# Substitutions in a minibinder against a barstar domain-containing protein

The target is a barstar (barnase inhibitor) domain-containing protein from Bacillota.

Target sequence: MIIIYSRGKSMTYEIDLSSVYNPDDLHEVIAGVLPLPEYYGGNLDALHDALSDIFEDTEISFVNTYEAQVMMPKYMAGLKRLCDDIQSENPKLKIIFD

Starting binder sequence: SALIDAIRRLRAQITSDPAINRRLLREQIVAVKALGSQLARRSPKFARFADSMEDVIREMLATSDDPEELQQFAKDMADVIIRAAERAQ

Computed backbone of the complex, before any changes:
């Protein structure tokens, strides 16, 4: 008897924020790394919707966040809150900030 | 570069005196605008960042009345400008 195993995808993404100084920069870099839909609107609500649709086990690491934290601390706090909310809603998704 | 070195010197002068730190932040604005003009052709992206850095500095100067916040921001902003300019060169 031959047993055929079906194995789910496991995805890991690293998002380098070292050249991110404003919200437009952030969404440009995110869209360049993550496989987001072509209708991605480039805002936090759009990011929430896109991440809610992930069905694969997925890890996302935001690295080199110092510049973004200095330049847009409130927006980065909003991003972190969004990521906390999404992880509570989607158990497939793990998001790490450096 | 002479402008990056000037920002390093401004960073080294940051102290506990908020009046000095406000002057140093205004001098950072002058230096970052000069850097933006100097690098505009090589790095149009940096020129846009220089405008953003000026705006963030001016907002901090206008809204902060906490000397420790201002001192830490002056150090952090100088470091951000230096790192961004070194990458753009």
């Amino acid at each position: 008897m031959i047993i055929i195993y079906s194995r789910g995808k496991s995805m890991t993404y690293e998002i380098d924020l070292s050249s991110v100084y404003n919200p437009d920069d952030l969404h440009e870099v995110i869209a360049g790394v993550l496989p987001l839909p072509e209708y991605y609107g480039g805002n936090l609500d759009a990011l929430h919707d896109a991440l809610s649709d992930i069905f694969e086990d997925t890890e996302i690491s935001f690295v080199n966040t110092y510049e973004a934290q200095v330049m847009m601390p409130k927006y980065m706090a909003g991003l972190k809150r969004l990521c906390d909310d999404i992880q509570s809603e989607n158990p497939k998704l793990k998001i790490i900030f450096d | 570069s002479a402008l990056i070195d000037a920002i390093r010197r401004l960073r080294a002068q940051i102290t506990s005196d908020p009046a000095i730190n406000r002057r140093l932040l205004r001098e950072q604005i002058v230096a970052v605008k000069a850097l933006g003009s100097q690098l505009a052709r090589r790095s149009p992206k940096f020129a846009r960042f220089a405008d953003s850095m000026e705006d963030v500095i001016r907002e901090m100067l206008a809204t902060s009345d906490d000397p420790e916040e201002l001192q830490q921001f002056a150090k952090d902003m100088a470091d951000v400008i230096i790192r961004a300019a070194e990458r753009a060169q």

All structures and binding outcomes here are computed predictions, and none has been measured.

## Helices 3 and 4 at target Y66 and M71

The first mutant is D76Y, in binder helix 4, where the aspartate hydrogen-bonds to target Y66 and rests against Y66 and V70. Predicted binding strength is far lower than for the starting design, which remains the running best. The mutant cannot be placed on the target with confidence, so its contacts are unknown. A bulky ring may simply not fit where the short carboxylate sits.

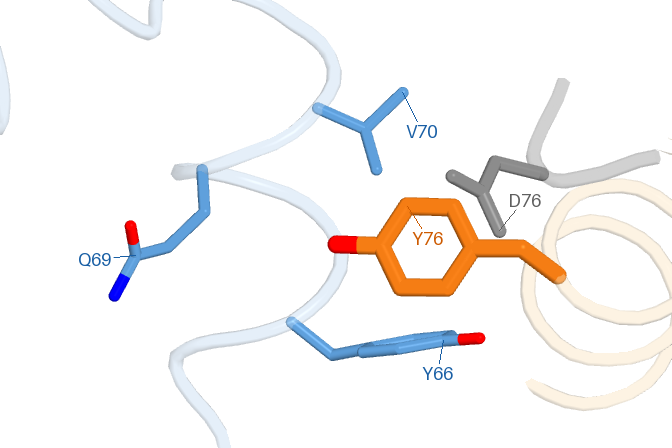
D76Y beside target Y66, Q69 and V70, with the old side chain in gray, the new one in orange and target residues in blue. These views use one predicted model apiece and draw its polar contacts as dashes; the text goes by what most predictions agree on, which may be fewer bonds.

S52V replaces a helix 3 serine that only grazes target N22 and M71. According to the prediction, it makes the binder much worse at holding the target. The valine settles against target M71, while binder M77 loses that residue and binder D76 stops packing against target Y66. A branched, nonpolar side chain here may nudge helix 4 out of position.

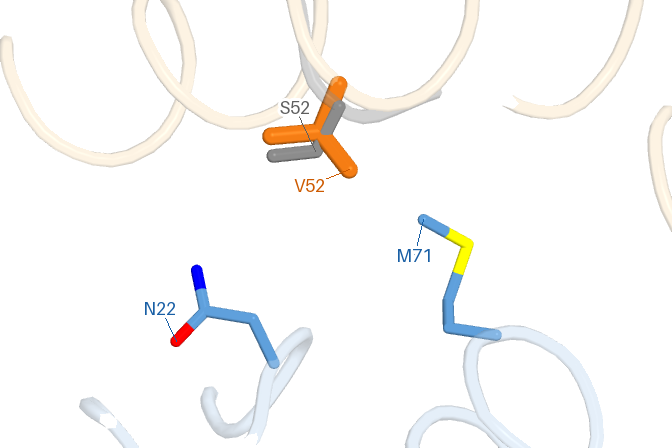
S52V, shown with target N22 and M71.

## The end of helix 4 and target E67

E86L changes a helix 4 glutamate that has no lasting contact with the target. The variant is predicted to perform better than the running best, and E86L is carried forward. The leucine makes no stable contact either, so the contacts do not explain the gain. Leucine's preference for helices could play a part.

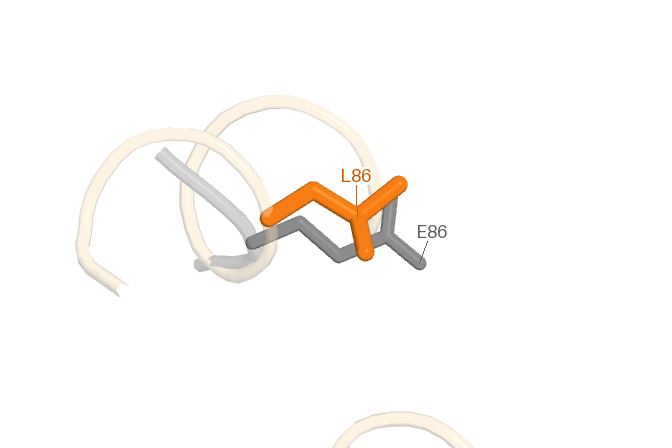
E86L, with no target residue near enough to be drawn.

R87H alters an arginine that lies against target S18, hydrogen-bonds to its backbone and forms a salt bridge with target E67. Against the running best, it is predicted to leave a poorer binder. The histidine holds nothing steadily on the target. Being shorter and mostly uncharged, it probably can neither reach that backbone nor pair with the glutamate.

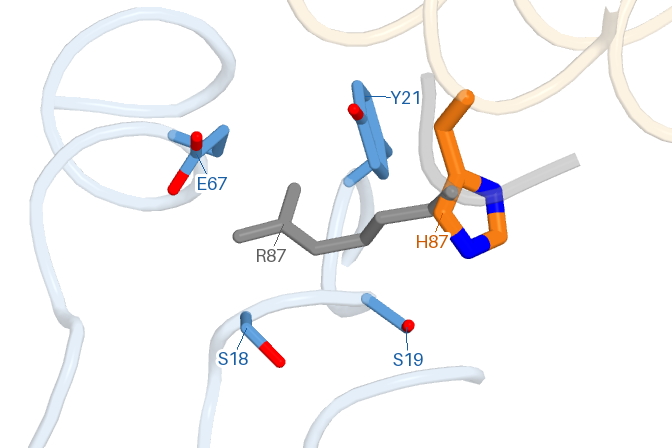
R87H, shown with target S18, S19, Y21 and E67.

One turn back along the helix, R83A truncates an arginine that leans on target Y66 and forms a salt bridge with E67. For this binder, the substitution is expected to hinder binding. Alanine only brushes target E67, and a new hydrogen bond from binder R87 to target Y21 does not compensate. Either the lost charge or the lost length could be responsible.

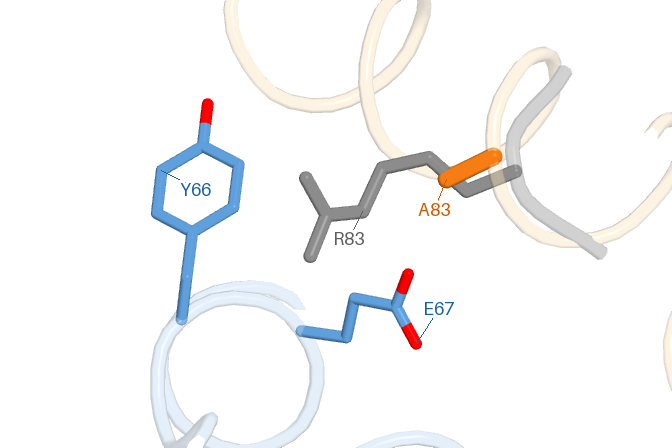
R83A next to target Y66 and E67.

R83M exchanges the same arginine, with its contacts to target Y66 and E67, for a long neutral side chain. Computed binding strength seems level with the running best, which keeps R83. Methionine lies against both target residues without a salt bridge, and binder R87 gains a hydrogen bond to target S19. This suggests that covering the surface matters more here than charge.

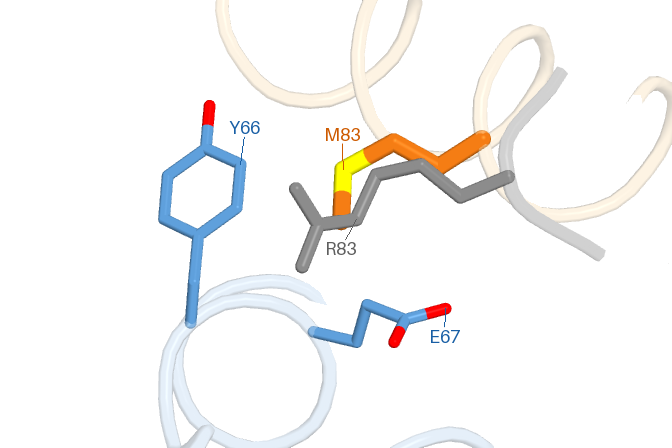
R83M next to target Y66 and E67.

R83L puts a branched hydrocarbon in place of that arginine beside target Y66 and E67. According to the prediction, the binder is about as good at holding the target as before, and R83 stays. Leucine packs against target E67 alone. Taken with alanine and methionine, it implies that position 83 mainly needs enough bulk to reach this glutamate.

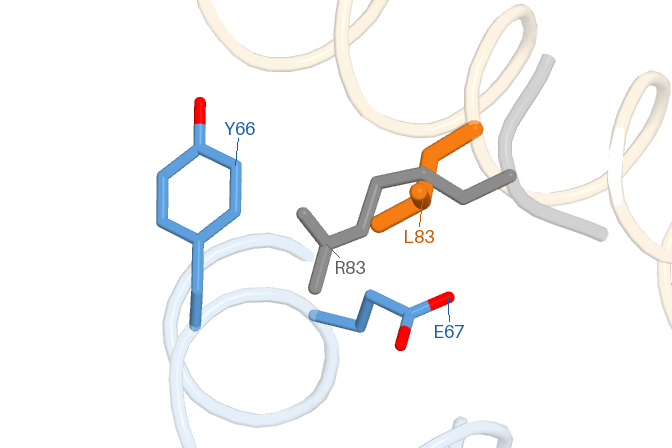
R83L next to target Y66 and E67.

## The middle of helix 4 at target Y66 and V70

D76N swaps acid for amide in a residue that touches target Y66 and V70 and hydrogen-bonds to Y66 through both backbone and side chain. In the model, the variant performs worse than the running best. Asparagine keeps the packing and the side-chain bond, but the backbone bond goes, as does the contact of binder V80 with target Y21. Since size hardly changes, the carboxylate's charge or bonding geometry probably matters.

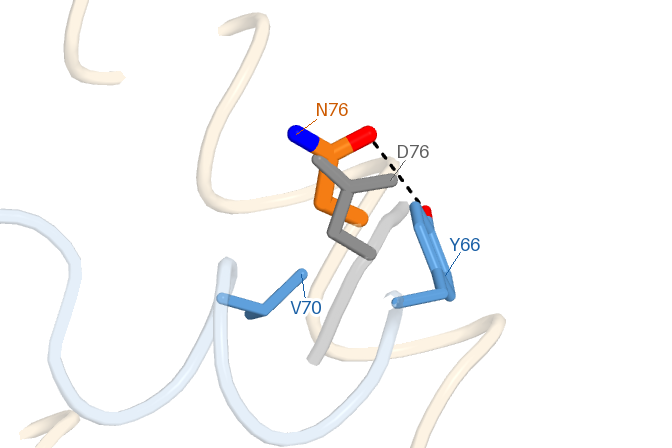
D76N against target Y66 and V70.

D76W/D79L replaces both that aspartate and binder D79, which also rests on target Y66. Against the running best, the pair is predicted to leave a much poorer binder. Tryptophan retains the packing and the backbone hydrogen bond, and leucine still meets target Y66, but the side-chain hydrogen bond is gone. Losing D76 is a plausible cause, although the share of D79L cannot be separated.

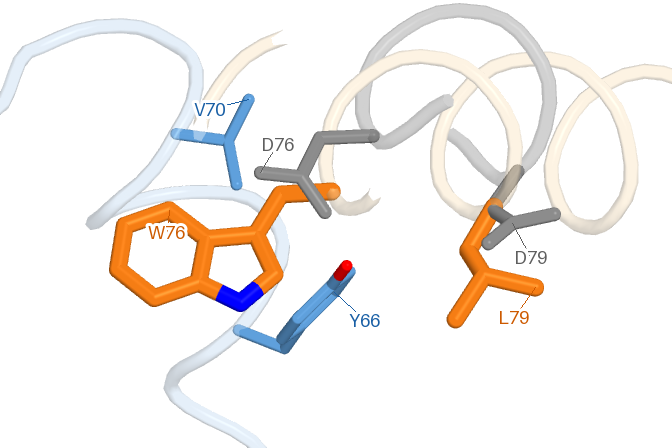
D76W/D79L against target Y66 and V70.

## Around target N22, V70 and M71

S52D/V56M changes two helix 3 residues: the serine that skims target N22 and M71, and a valine that sits on M71. The pair is predicted to help binding and joins E86L in the running best. Binder M56 packs against target M71, which D52 scarcely reaches. Binder F49 and V80 also gain contact with target M71, and binder K45 with Y21, though some contacts go, including the salt bridge from binder R87 to target E67. Better enclosure of the target methionine may explain the gain, but neither substitution can be credited alone.

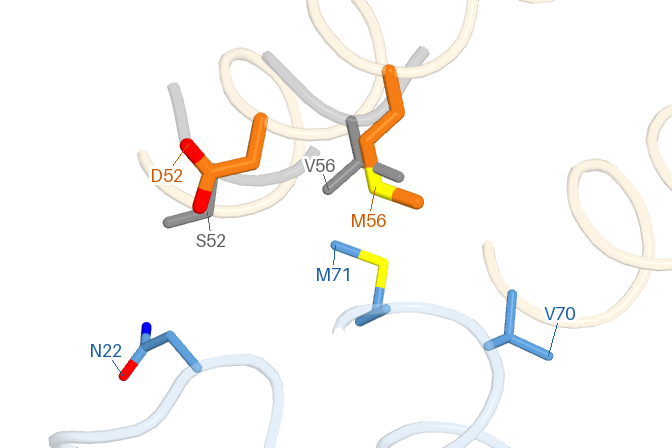
S52D/V56M, shown with target N22, V70 and M71.

R48P places proline in helix 3, where the arginine makes only glancing contact with target N22 and D24. Modelled binding strength is far lower than for the running best. Proline just brushes target N22, binder F46 moves onto target Y21, and binder R87 rearranges its bonds. Proline lacks the amide hydrogen that helical bonding uses, so local distortion is a likely cause.

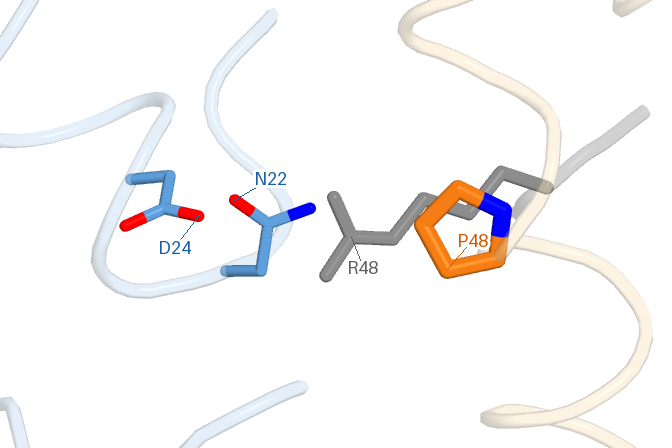
R48P near target N22 and D24.

M56G removes the binder side chain that lies on target M71. According to the prediction, it makes the binder far worse at holding the target. Glycine has no persistent contact, binder F49 loses target M71, and binder K45 lets go of target S19 and Y21. Despite some new contacts elsewhere, the missing nonpolar cover and a more flexible helix probably loosen this side of the interface.

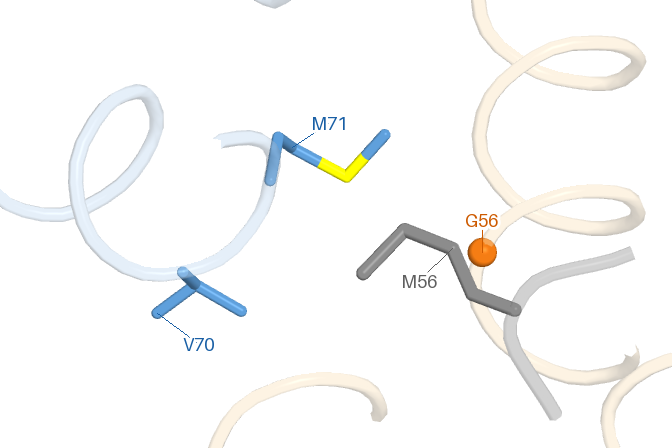
M56G near target V70 and M71.

D76A trims the helix 4 aspartate that hydrogen-bonds to target Y66 and contacts V70. The variant is computed to perform far worse than the running best. No reliable bound arrangement emerges. With smaller, larger and neutral replacements all falling behind, the site appears to favor aspartate's particular combination of size and polarity.

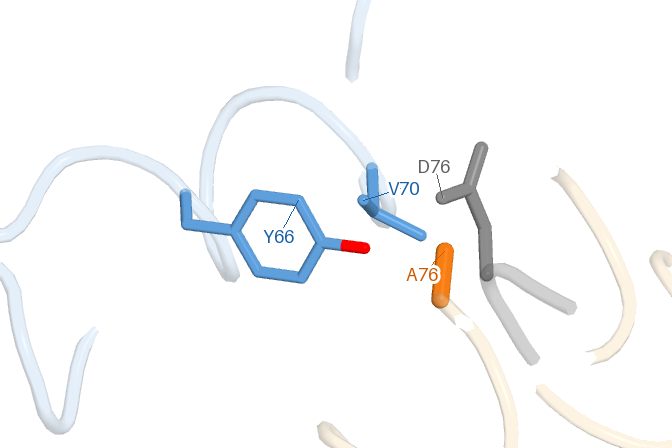
D76A beside target Y66 and V70.

R48Y/D52M replaces two lightly engaged binder residues, the arginine near target N22 and D24 and the aspartate near M71. Against the running best, it is predicted to give a much weaker binder. Tyrosine finds no steady partner, and methionine lies on target M71, while binder V80 loses M71 and binder A84 loses target Y21. As with S52V, a nonpolar residue at 52 may displace helix 4, but R48Y could also contribute.

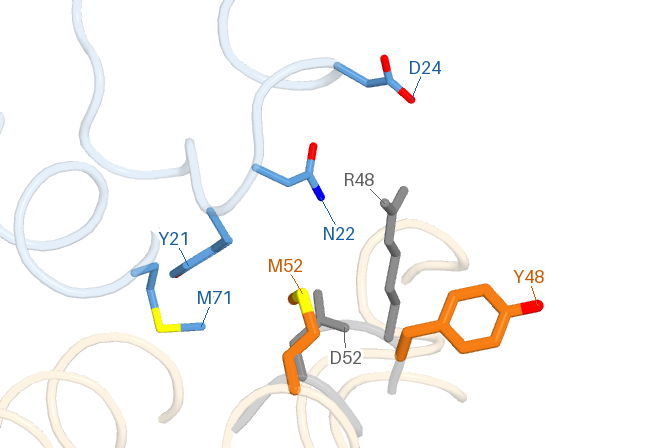
R48Y/D52M among target Y21, N22, D24 and M71.

M53A shortens a helix 3 methionine that presses on target M71. For this binder, it is expected to help binding, and it is carried forward. Alanine still touches target M71, and binder R48 now meets target D24, binder D52 hydrogen-bonds to N22, and binder M56 reaches P73. A few helix 4 contacts lapse, including binder D79 with target Y66. The smaller side chain may let helix 3 settle closer to the target.

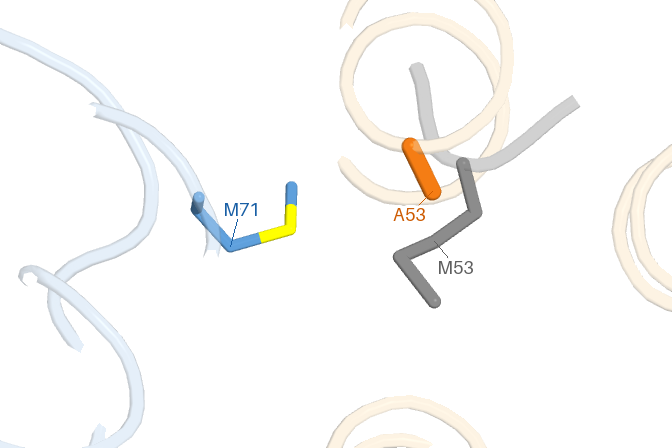
M53A beside target M71.

M77E introduces a charge in helix 4, where the methionine also contacts target M71. Predicted binding strength is lower than for the running best. Glutamate only skims target V70 and M71, and binder R48 stops packing against target D24. A carboxylate is probably a poor match for this nonpolar patch, which offers nothing to replace the water around it.

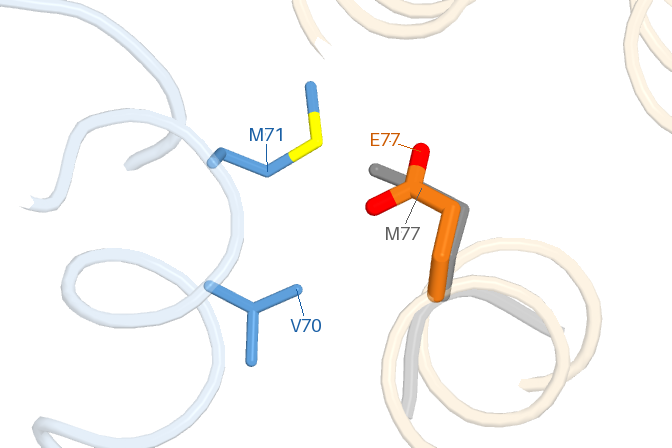
M77E beside target V70 and M71.

## Helix 2 and the polar edge of helix 3

S37E changes a helix 2 serine with no regular target contact. According to the prediction, it makes the binder no better or worse at holding the target, and it is not kept. Glutamate likewise finds no partner, presumably because the position lies outside the interface.

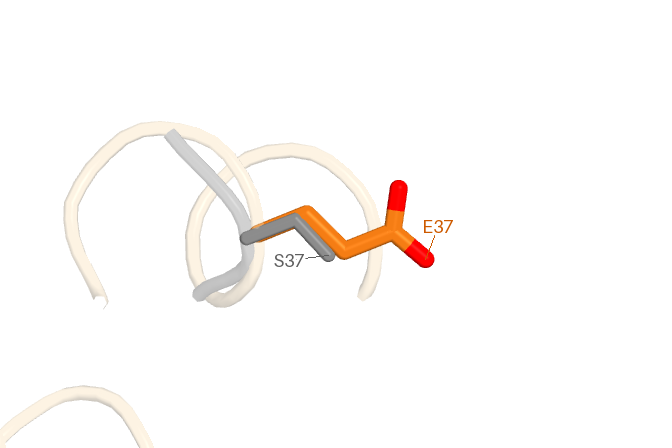
S37E, with no target residue close enough to show.

K45Q replaces a helix 3 lysine that lies along target S19 and Y21, hydrogen-bonds to the S19 backbone and forms a salt bridge with D25. The variant is predicted to perform worse than the running best. Glutamine keeps no steady contact, binder R48 loses target D24, and binder R87 loses its hydrogen bond to target Y21. Lysine's reach and positive charge seem to secure this acidic edge.

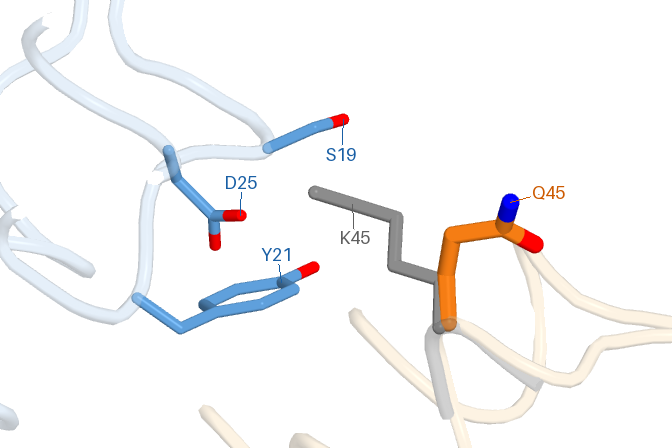
K45Q, shown with target S19, Y21 and D25.

D52E lengthens the binder aspartate that hydrogen-bonds to target N22. Against the running best, it is predicted to leave binding essentially unchanged, so D52 stays. Glutamate preserves the bond and adds packing against target N22, while the salt bridge from binder E59 to target K74 and the bond from binder R87 to target Y21 disappear. These changes may roughly cancel.

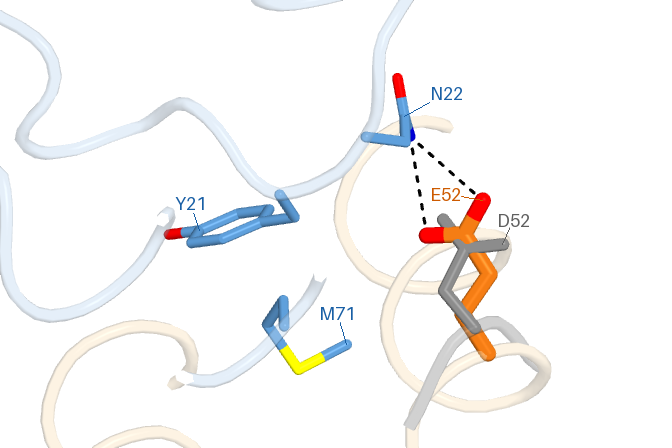
D52E, shown with target Y21, N22 and M71.

## The whole interface

The best design overall carries S52D/M53A/V56M/E86L. It is predicted to bind far better than the starting design, and its interface is modelled with confidence.

Final binder sequence: SALIDAIRRLRAQITSDPAINRRLLREQIVAVKALGSQLARRSPKFARFADDAEDMIREMLATSDDPEELQQFAKDMADVIIRAALRAQ

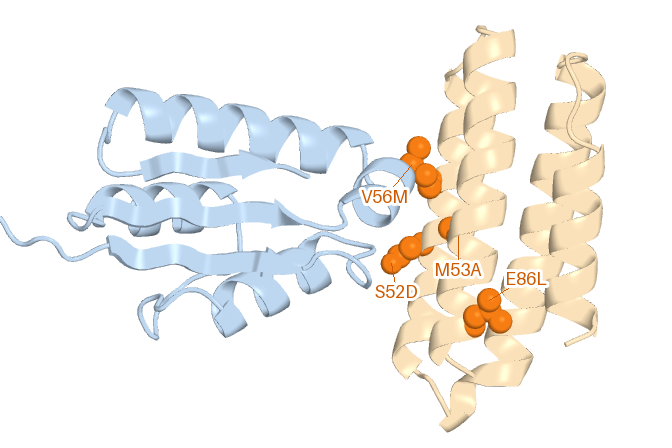
The final complex, with the target in pale blue, the binder in pale orange and side chains that differ from the start as orange spheres.

The predictions favor a nonpolar cradle for target M71, formed by binder F49, A53, M56, M77 and V80, with a small side chain at 53 and methionine at 56 and 77. Beside it, binder D76 hydrogen-bonds to target Y66 and outranks every replacement tried. Leucine is preferred to glutamate at binder position 86, for reasons the contacts do not reveal.

Around that core, they favor long, positive side chains: binder K45 toward target S19 and D25, binder R87 toward target S18, Y21 and E67, and, less certainly, binder R48 toward target D24. Binder position 52 accepts either aspartate or glutamate facing target N22. Position 83 appears to need reach more than charge, with arginine, methionine and leucine about equal.

The changes to avoid in the binder, by these predictions, are replacing D76, placing proline at 48 or glycine at 56, putting an acid at 77, cutting 83 down to alanine, and using shorter, neutral residues at 45 or 87. Nonpolar residues at 52 also look unfavorable, even though they add a contact with target M71.